Q: What surface of the target does this binder cover?

A: A patch of strands and adjoining loops on a DUF306 domain-containing protein from unclassified Acidobacteriota. The 91-residue minibinder lays two helices against it.

Q: Here is the target sequence: MAATPSQPDSVVKAGQWGGQHISMTIAAASTEIEFDCGRATVPGAIETDRDGRFVTTGTFLQDRPGPTTPNGPAHRPMRLSGTVKGDDMQVSIVLTDSNEDVGNFTLTFGRTARLVKCK

And here is the starting binder: NELTEDEALELLMILNAIYFAIIYRYLRRKGLSRERAIRIASRFAQKAFELYQENMDKFKKPKDFRRAFRKLFRAFRKEIRKAIREHRRRQ

The predicted pose of the binder on its target:
Amino acid sequence: MAATPSQPDSVVKAGQWGGQHISMTIAAASTEIEFDCGRATVPGAIETDRDGRFVTTGTFLQDRPGPTTPNGPAHRPMRLSGTVKGDDMQVSIVLTDSNEDVGNFTLTFGRTARLVKCK
Amino acid sequence: NELTEDEALELLMILNAIYFAIIYRYLRRKGLSRERAIRIASRFAQKAFELYQENMDKFKKPKDFRRAFRKLFRAFRKEIRKAIREHRRRQ
């Protein structure tokens, strides 16, 4: 489990963040995230403590090729945690309904993401 | 007609954006910085998301969402007033 930030101090700057296997578009009211094999949404801004640490929640949808099932794909709750230092960000993503590890990612502000989309 | 899970999440995010804008604009009119106004408005959006996730079985129709957001906002006014008081002390 990632450490909980002690007290909010700042917000992660809005804009495009990118890295290997991840794209993150941060806006004032929400953040949209794209992975190789999934997507996620975080409500509100991402708040950091004085050390740049953050913990927030959102919803994750794994991309699923093939025929549509009667129930369709389900959004799953996720926890997004990490650290921002300058223009660099480290994030860890866990699905909180199962404790499944989605992954750990490094992003840079202004960098174009390098995604390898699932088929 | 009951909303699907996808429709419910979409409505949640629409209402979150509306309430975010209401809270943000009000705090900016009261003189809070962009960053601080964003931070406080974001707390509401996060609380609404948590409420939905903890009570998904109770969010079947749009009126359930509107009722829940209204109730949450009434309770959240306390946070808004606190933020304004803290801002004024720093003037």

How is binding judged?

A: Every structure and outcome here is a computed prediction, with nothing measured. Each candidate is made from, and compared with, the current lead, the best design so far.

Q: Binder L9 rests against target T59 and H75, while binder R43 has no steady target contact. Is L9N/R43I bad news for binding?

A: Yes, predicted binding suffers, and no reliable pose emerges. Losing leucine's nonpolar contact may be the cause, though the two mutations aren't separated.

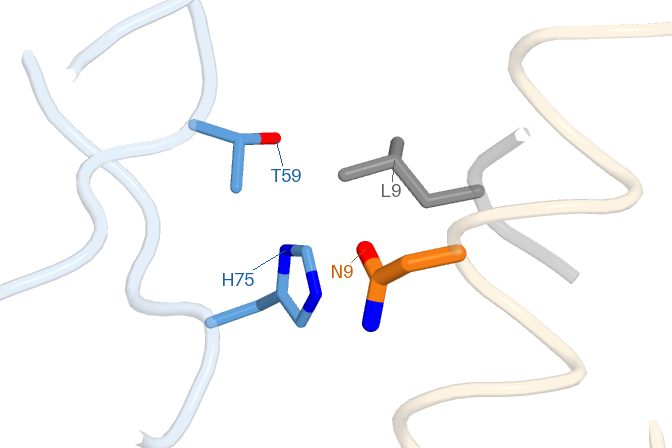
L9N near target T59 and H75, with the old side chain gray, the new one orange and target residues blue. Only one of the repeated predictions is pictured each time, with dashes for its possible hydrogen bonds; the text goes by what most predictions agree on, which may be fewer bonds.

Q: Binder E5 grazes target A74 and H75, and binder F49 lies on target P43, G58 and T59. How would E5K/F49R change the interaction?

A: It would weaken it greatly, by prediction, leaving the binder's placement uncertain. Flexible, charged arginine may be a poor substitute for a ring here.

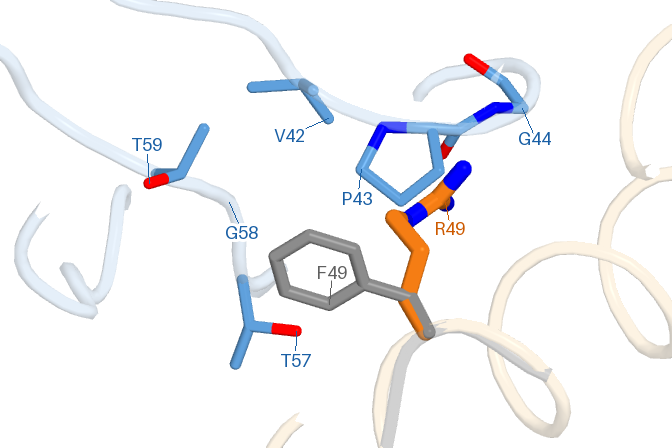
F49R laid onto the earlier pose, near target P43, G58 and T59.

Q: With binder L9 and F49 still on those same patches, tell me plainly whether L9F/F49H helps or harms.

A: It helps predicted binding greatly and becomes the current lead. F9 keeps target T59 and H75 and adds T41. H49 stays on target P43 and G58 and hydrogen-bonds to T59. Broader packing and a polar ring could both contribute.

Nearby, binder A45 meets target P43, binder Q53 bonds to target G58's backbone, and binder Q46 switches its hydrogen bond from target A45 to T56. Binder S42 stops packing against target A45.

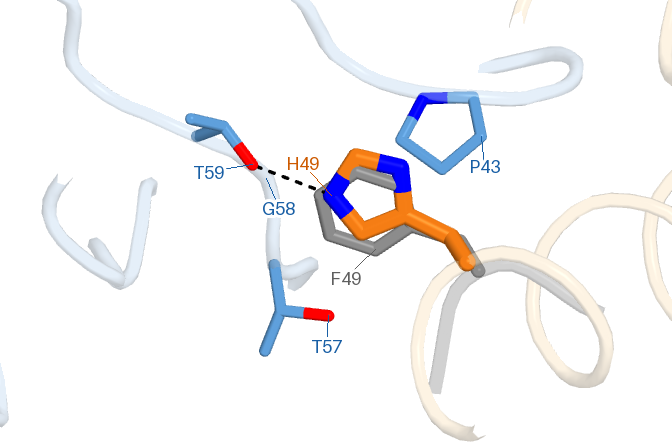
F49H beside target P43, G58 and T59.

Q: Binder S42 touches target G44 and hydrogen-bonds to target A45's backbone. S42V: keep or toss?

A: Toss; modelled binding worsens sharply, with no dependable pose. Valine lacks the hydroxyl, so the lost hydrogen bond is a likely cause.

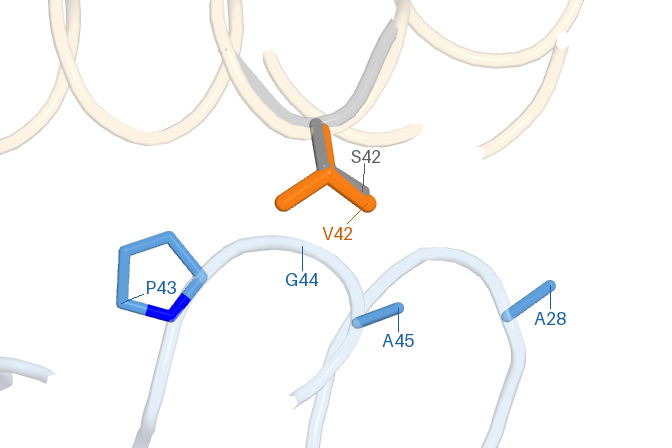
S42V laid onto the earlier pose, near target G44 and A45.

Q: Binder F20 covers the target's loop residues A28 and A29. Is F20K a good idea or a bad one?

A: A bad one; predicted binding drops steeply, and the pose is unresolved. Two alanines probably favor a hydrophobic ring over a charged chain.

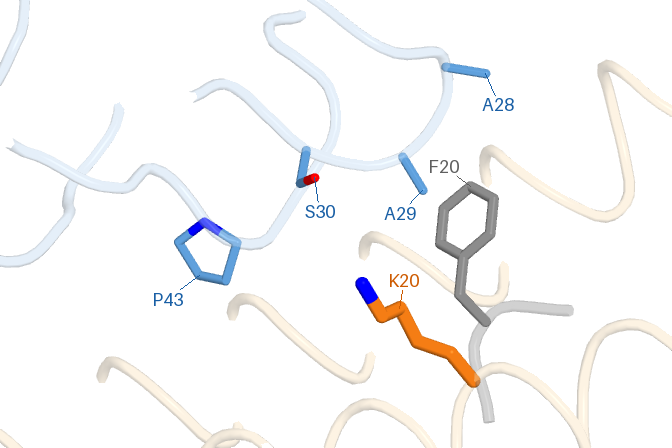
F20K beside target A28 and A29.

Q: Binder D6 hydrogen-bonds to target H75. Is binding gained or reduced with D6F?

A: Much reduced, in the prediction. F6 finds no steady partner, suggesting that the polar bond matters and the ring supplies nothing in its place.

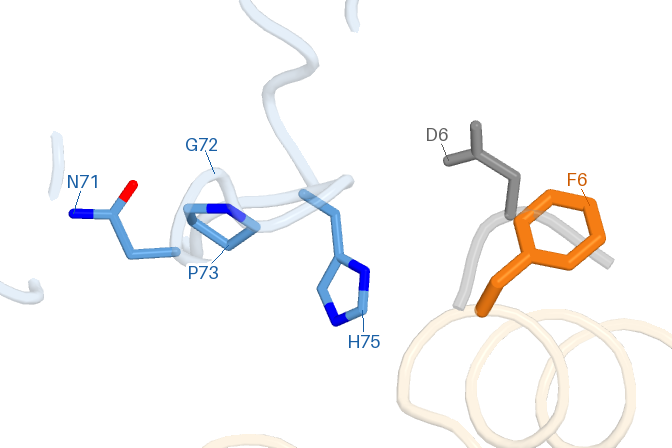
D6F near target N71 and H75.

Q: Binder E5 touches target H75, and binder F20 covers the alanine loop. Binder Q53 bonds to target G58 and T59 and touches P77. Is E5Q/F20E/Q53I bad news?

A: Yes, computed binding suffers badly, and no convincing pose remains. Charge beside the alanines and the loss of glutamine's hydrogen bonds are both plausible causes.

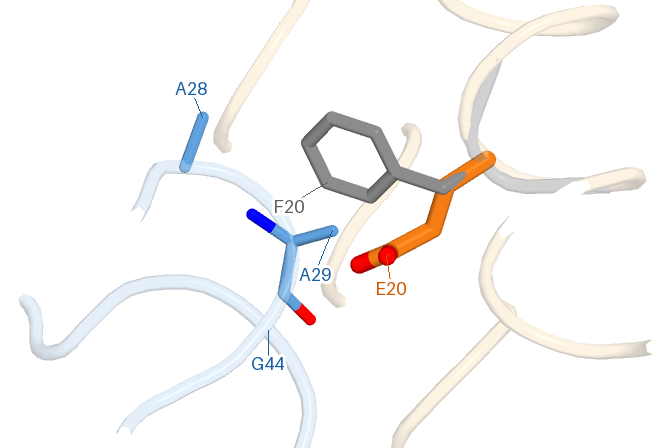
F20E laid onto the earlier pose, near target A28 and A29.

Q: Binder R39 lies against target D9 and forms a salt bridge with E47, while binder E5 touches target H75. How would E5I/R39Q change things?

A: It would be expected to weaken binding severely, with no clear placement. Removing a positive charge beside two acids may hurt, but E5I could contribute.

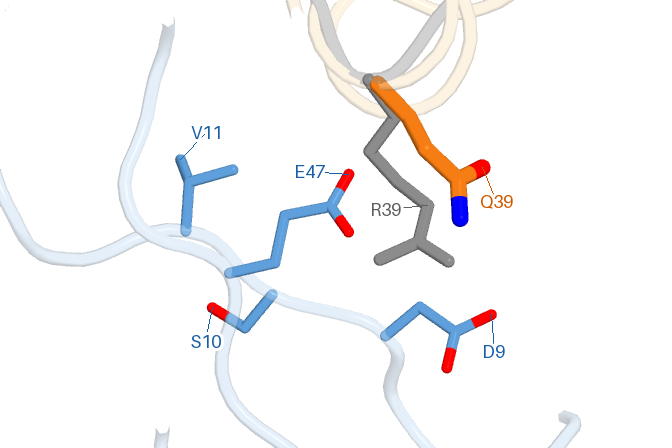
R39Q laid onto the earlier pose, near target D9 and E47.

Q: Does E5R alone, at that contact with target H75, help or harm?

A: Neither, really; predicted binding is about the same, so the current lead stays. R5 still leans on target H75, suggesting this contact needs no particular charge.

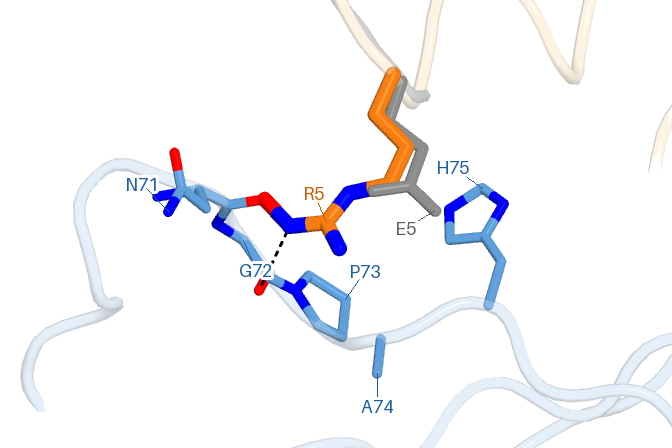
E5R near target A74 and H75.

Q: Binder M13 rests on target T41, while binder I14 and Y26 have no steady target contact. M13R/I14A/Y26R: keep or toss?

A: Keep; modelled binding improves, making this the current lead. R13 retains target T41 and adds a salt bridge to E32, though binder Q46 loses its bond to target T56. Binder A14 and R26 make no steady target contact. The new charge pair is a plausible reason, but no candidate isolates it.

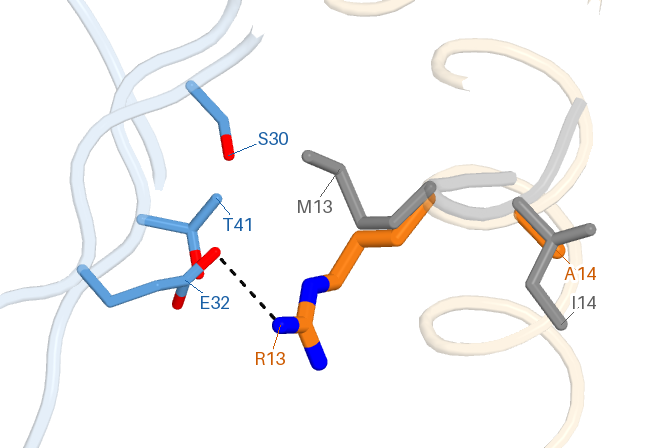
M13R/I14A with target S30, E32 and T41.

Q: Binder S42 still touches target G44 and bonds to target A45's backbone. Is S42T a good idea or a bad one?

A: Neither, really. Predicted binding holds steady, and serine stays. T42 keeps both contacts and also packs against target A45. Binder R39 gains packing and a salt bridge with target D9, while binder Q46 leaves target P43. Threonine resembles valine in shape, so its hydroxyl probably explains why it is tolerated.

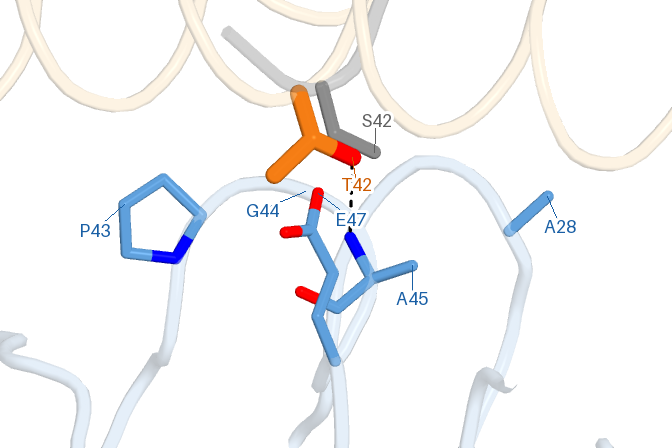
S42T beside target G44 and A45.

Q: In the current lead, binder Q46 sits against target P43. Is binding gained or reduced with Q46S?

A: Reduced by a large predicted margin. S46 only brushes the proline, so serine is probably too short.

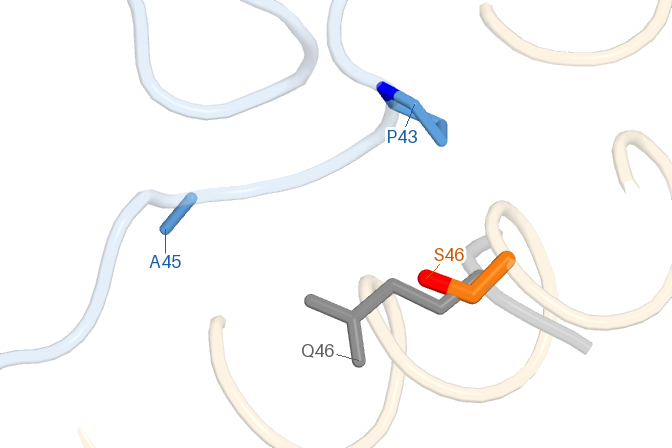
Q46S near target P43 and A45.

Q: At that same contact with target P43, is Q46R bad news?

A: No, good news: predicted binding rises, and this becomes the current lead. R46 keeps target P43, hydrogen-bonds to target A45's backbone and forms a salt bridge with target E47. Its reach and charge seem to suit the site, although binder Q53 loses contact with target P77.

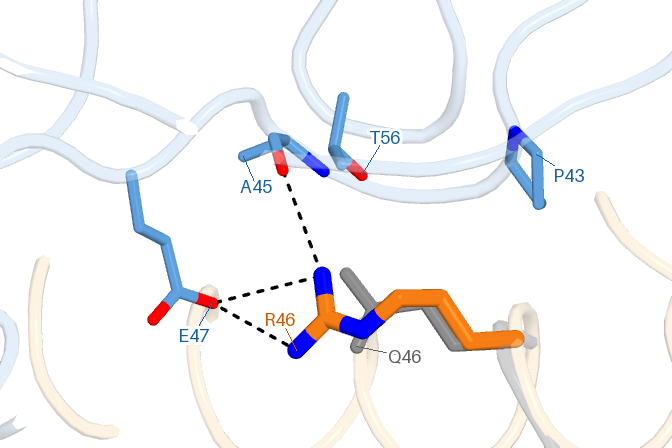
Q46R with target P43, A45 and E47.

Q: Binder E5 and D6 both engage target H75, and binder F20 covers target A28 and A29. How would E5A/D6H/F20L change the interaction?

A: It would weaken it markedly, in the model. A5 and H6 merely skim target N71 and H75, and L20 holds only target A29. Binder R39 gains target V11, but binder R46 loses its packing on target P43. The missing hydrogen bond and thinner packing may share the blame.

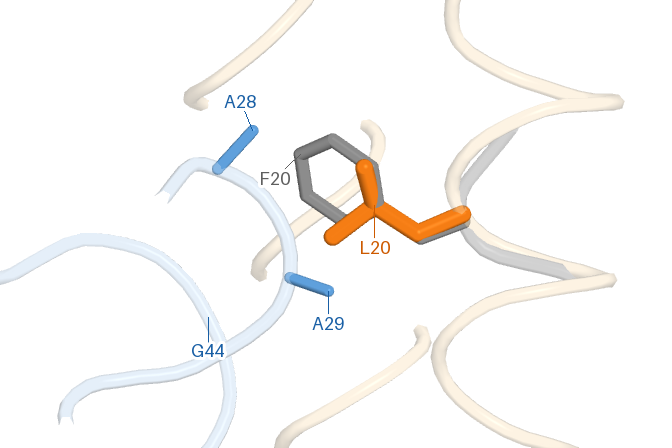
F20L beside target A28 and A29.

Q: Binder E35 hydrogen-bonds to target V11's backbone. Plainly, does E35L help or harm?

A: Neither; computed binding is about level, and the current lead stays. L35 rests on target S10, and binder R39 gains target P8, while binder I38 loses target A28. New packing may offset the lost bond.

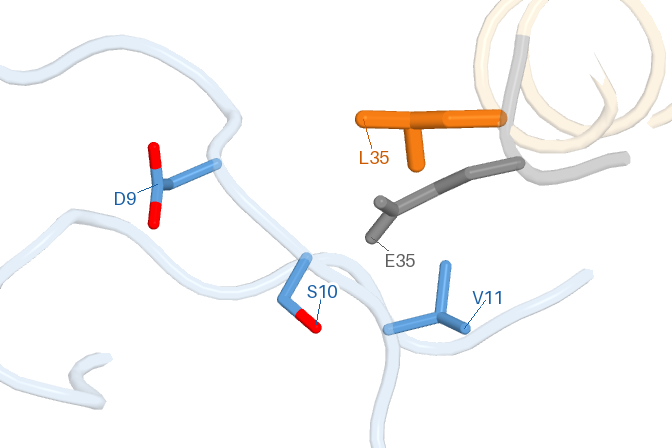
E35L near target S10 and V11.

Q: Binder F20 covers both loop alanines, binder I38 touches target A28, and binder Q53 bonds to target G58 and T59. F20E/I38L/Q53M: keep or toss?

A: Toss; predicted binding is far worse. E20 touches only target A29, L38 moves to target V11 and A45, and M53 lies against target T59, H75, R76 and P77. The added packing apparently cannot replace the ring and hydrogen bonds, though each mutation's share is unknown.

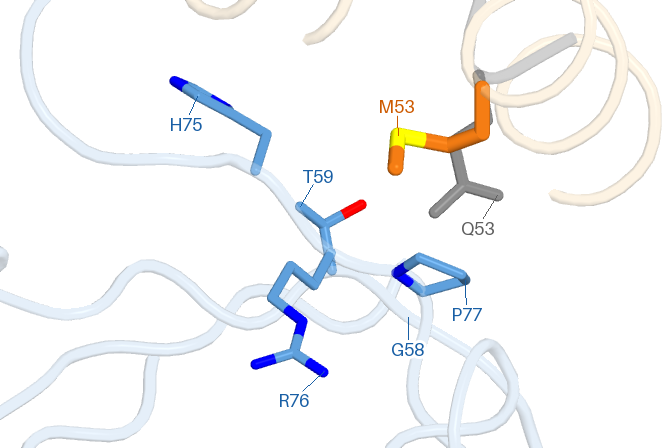
Q53M among target G58, T59, H75, R76 and P77.

Q: Which design comes out best overall?

A: The one carrying L9F/M13R/I14A/Y26R/Q46R/F49H, which has a confidently modelled interface and is predicted to bind far better than the start: NELTEDEAFELLRALNAIYFAIIYRRLRRKGLSRERAIRIASRFARKAHELYQENMDKFKKPKDFRRAFRKLFRAFRKEIRKAIREHRRRQ

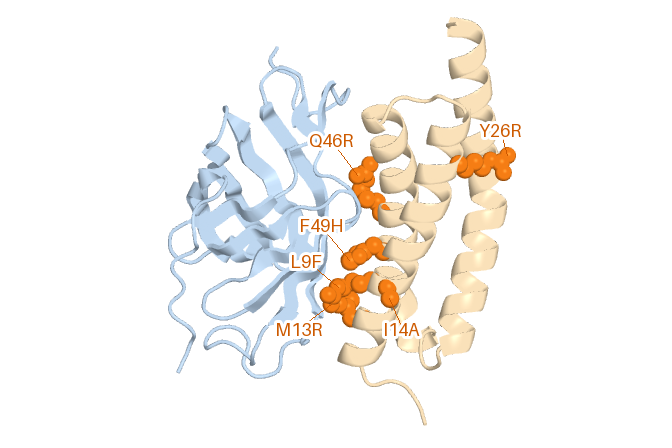
The final complex, with the target pale blue, the binder pale orange and side chains that differ from the start as orange spheres.

Q: What does this target want from a binder?

A: On the binder's first helix, the predictions favor D6 hydrogen-bonding to target H75, aromatic F9 across target T41, T59, L61 and H75, positive R13 beside target E32, and F20's ring over the alanine loop.

On the second, they favor a small hydroxyl side chain at 42 for target A45's backbone, long positive R39 and R46 near target E47, and polar H49 and Q53 bonding around target G58 and T59. Single mutations support the choices at 6, 20, 42 and 46; the others rest on combined changes.

The binder tolerates arginine at 5 and leucine at 35. The predictions argue against putting charge at 20, phenylalanine at 6, valine at 42 or a side chain as short as serine at 46.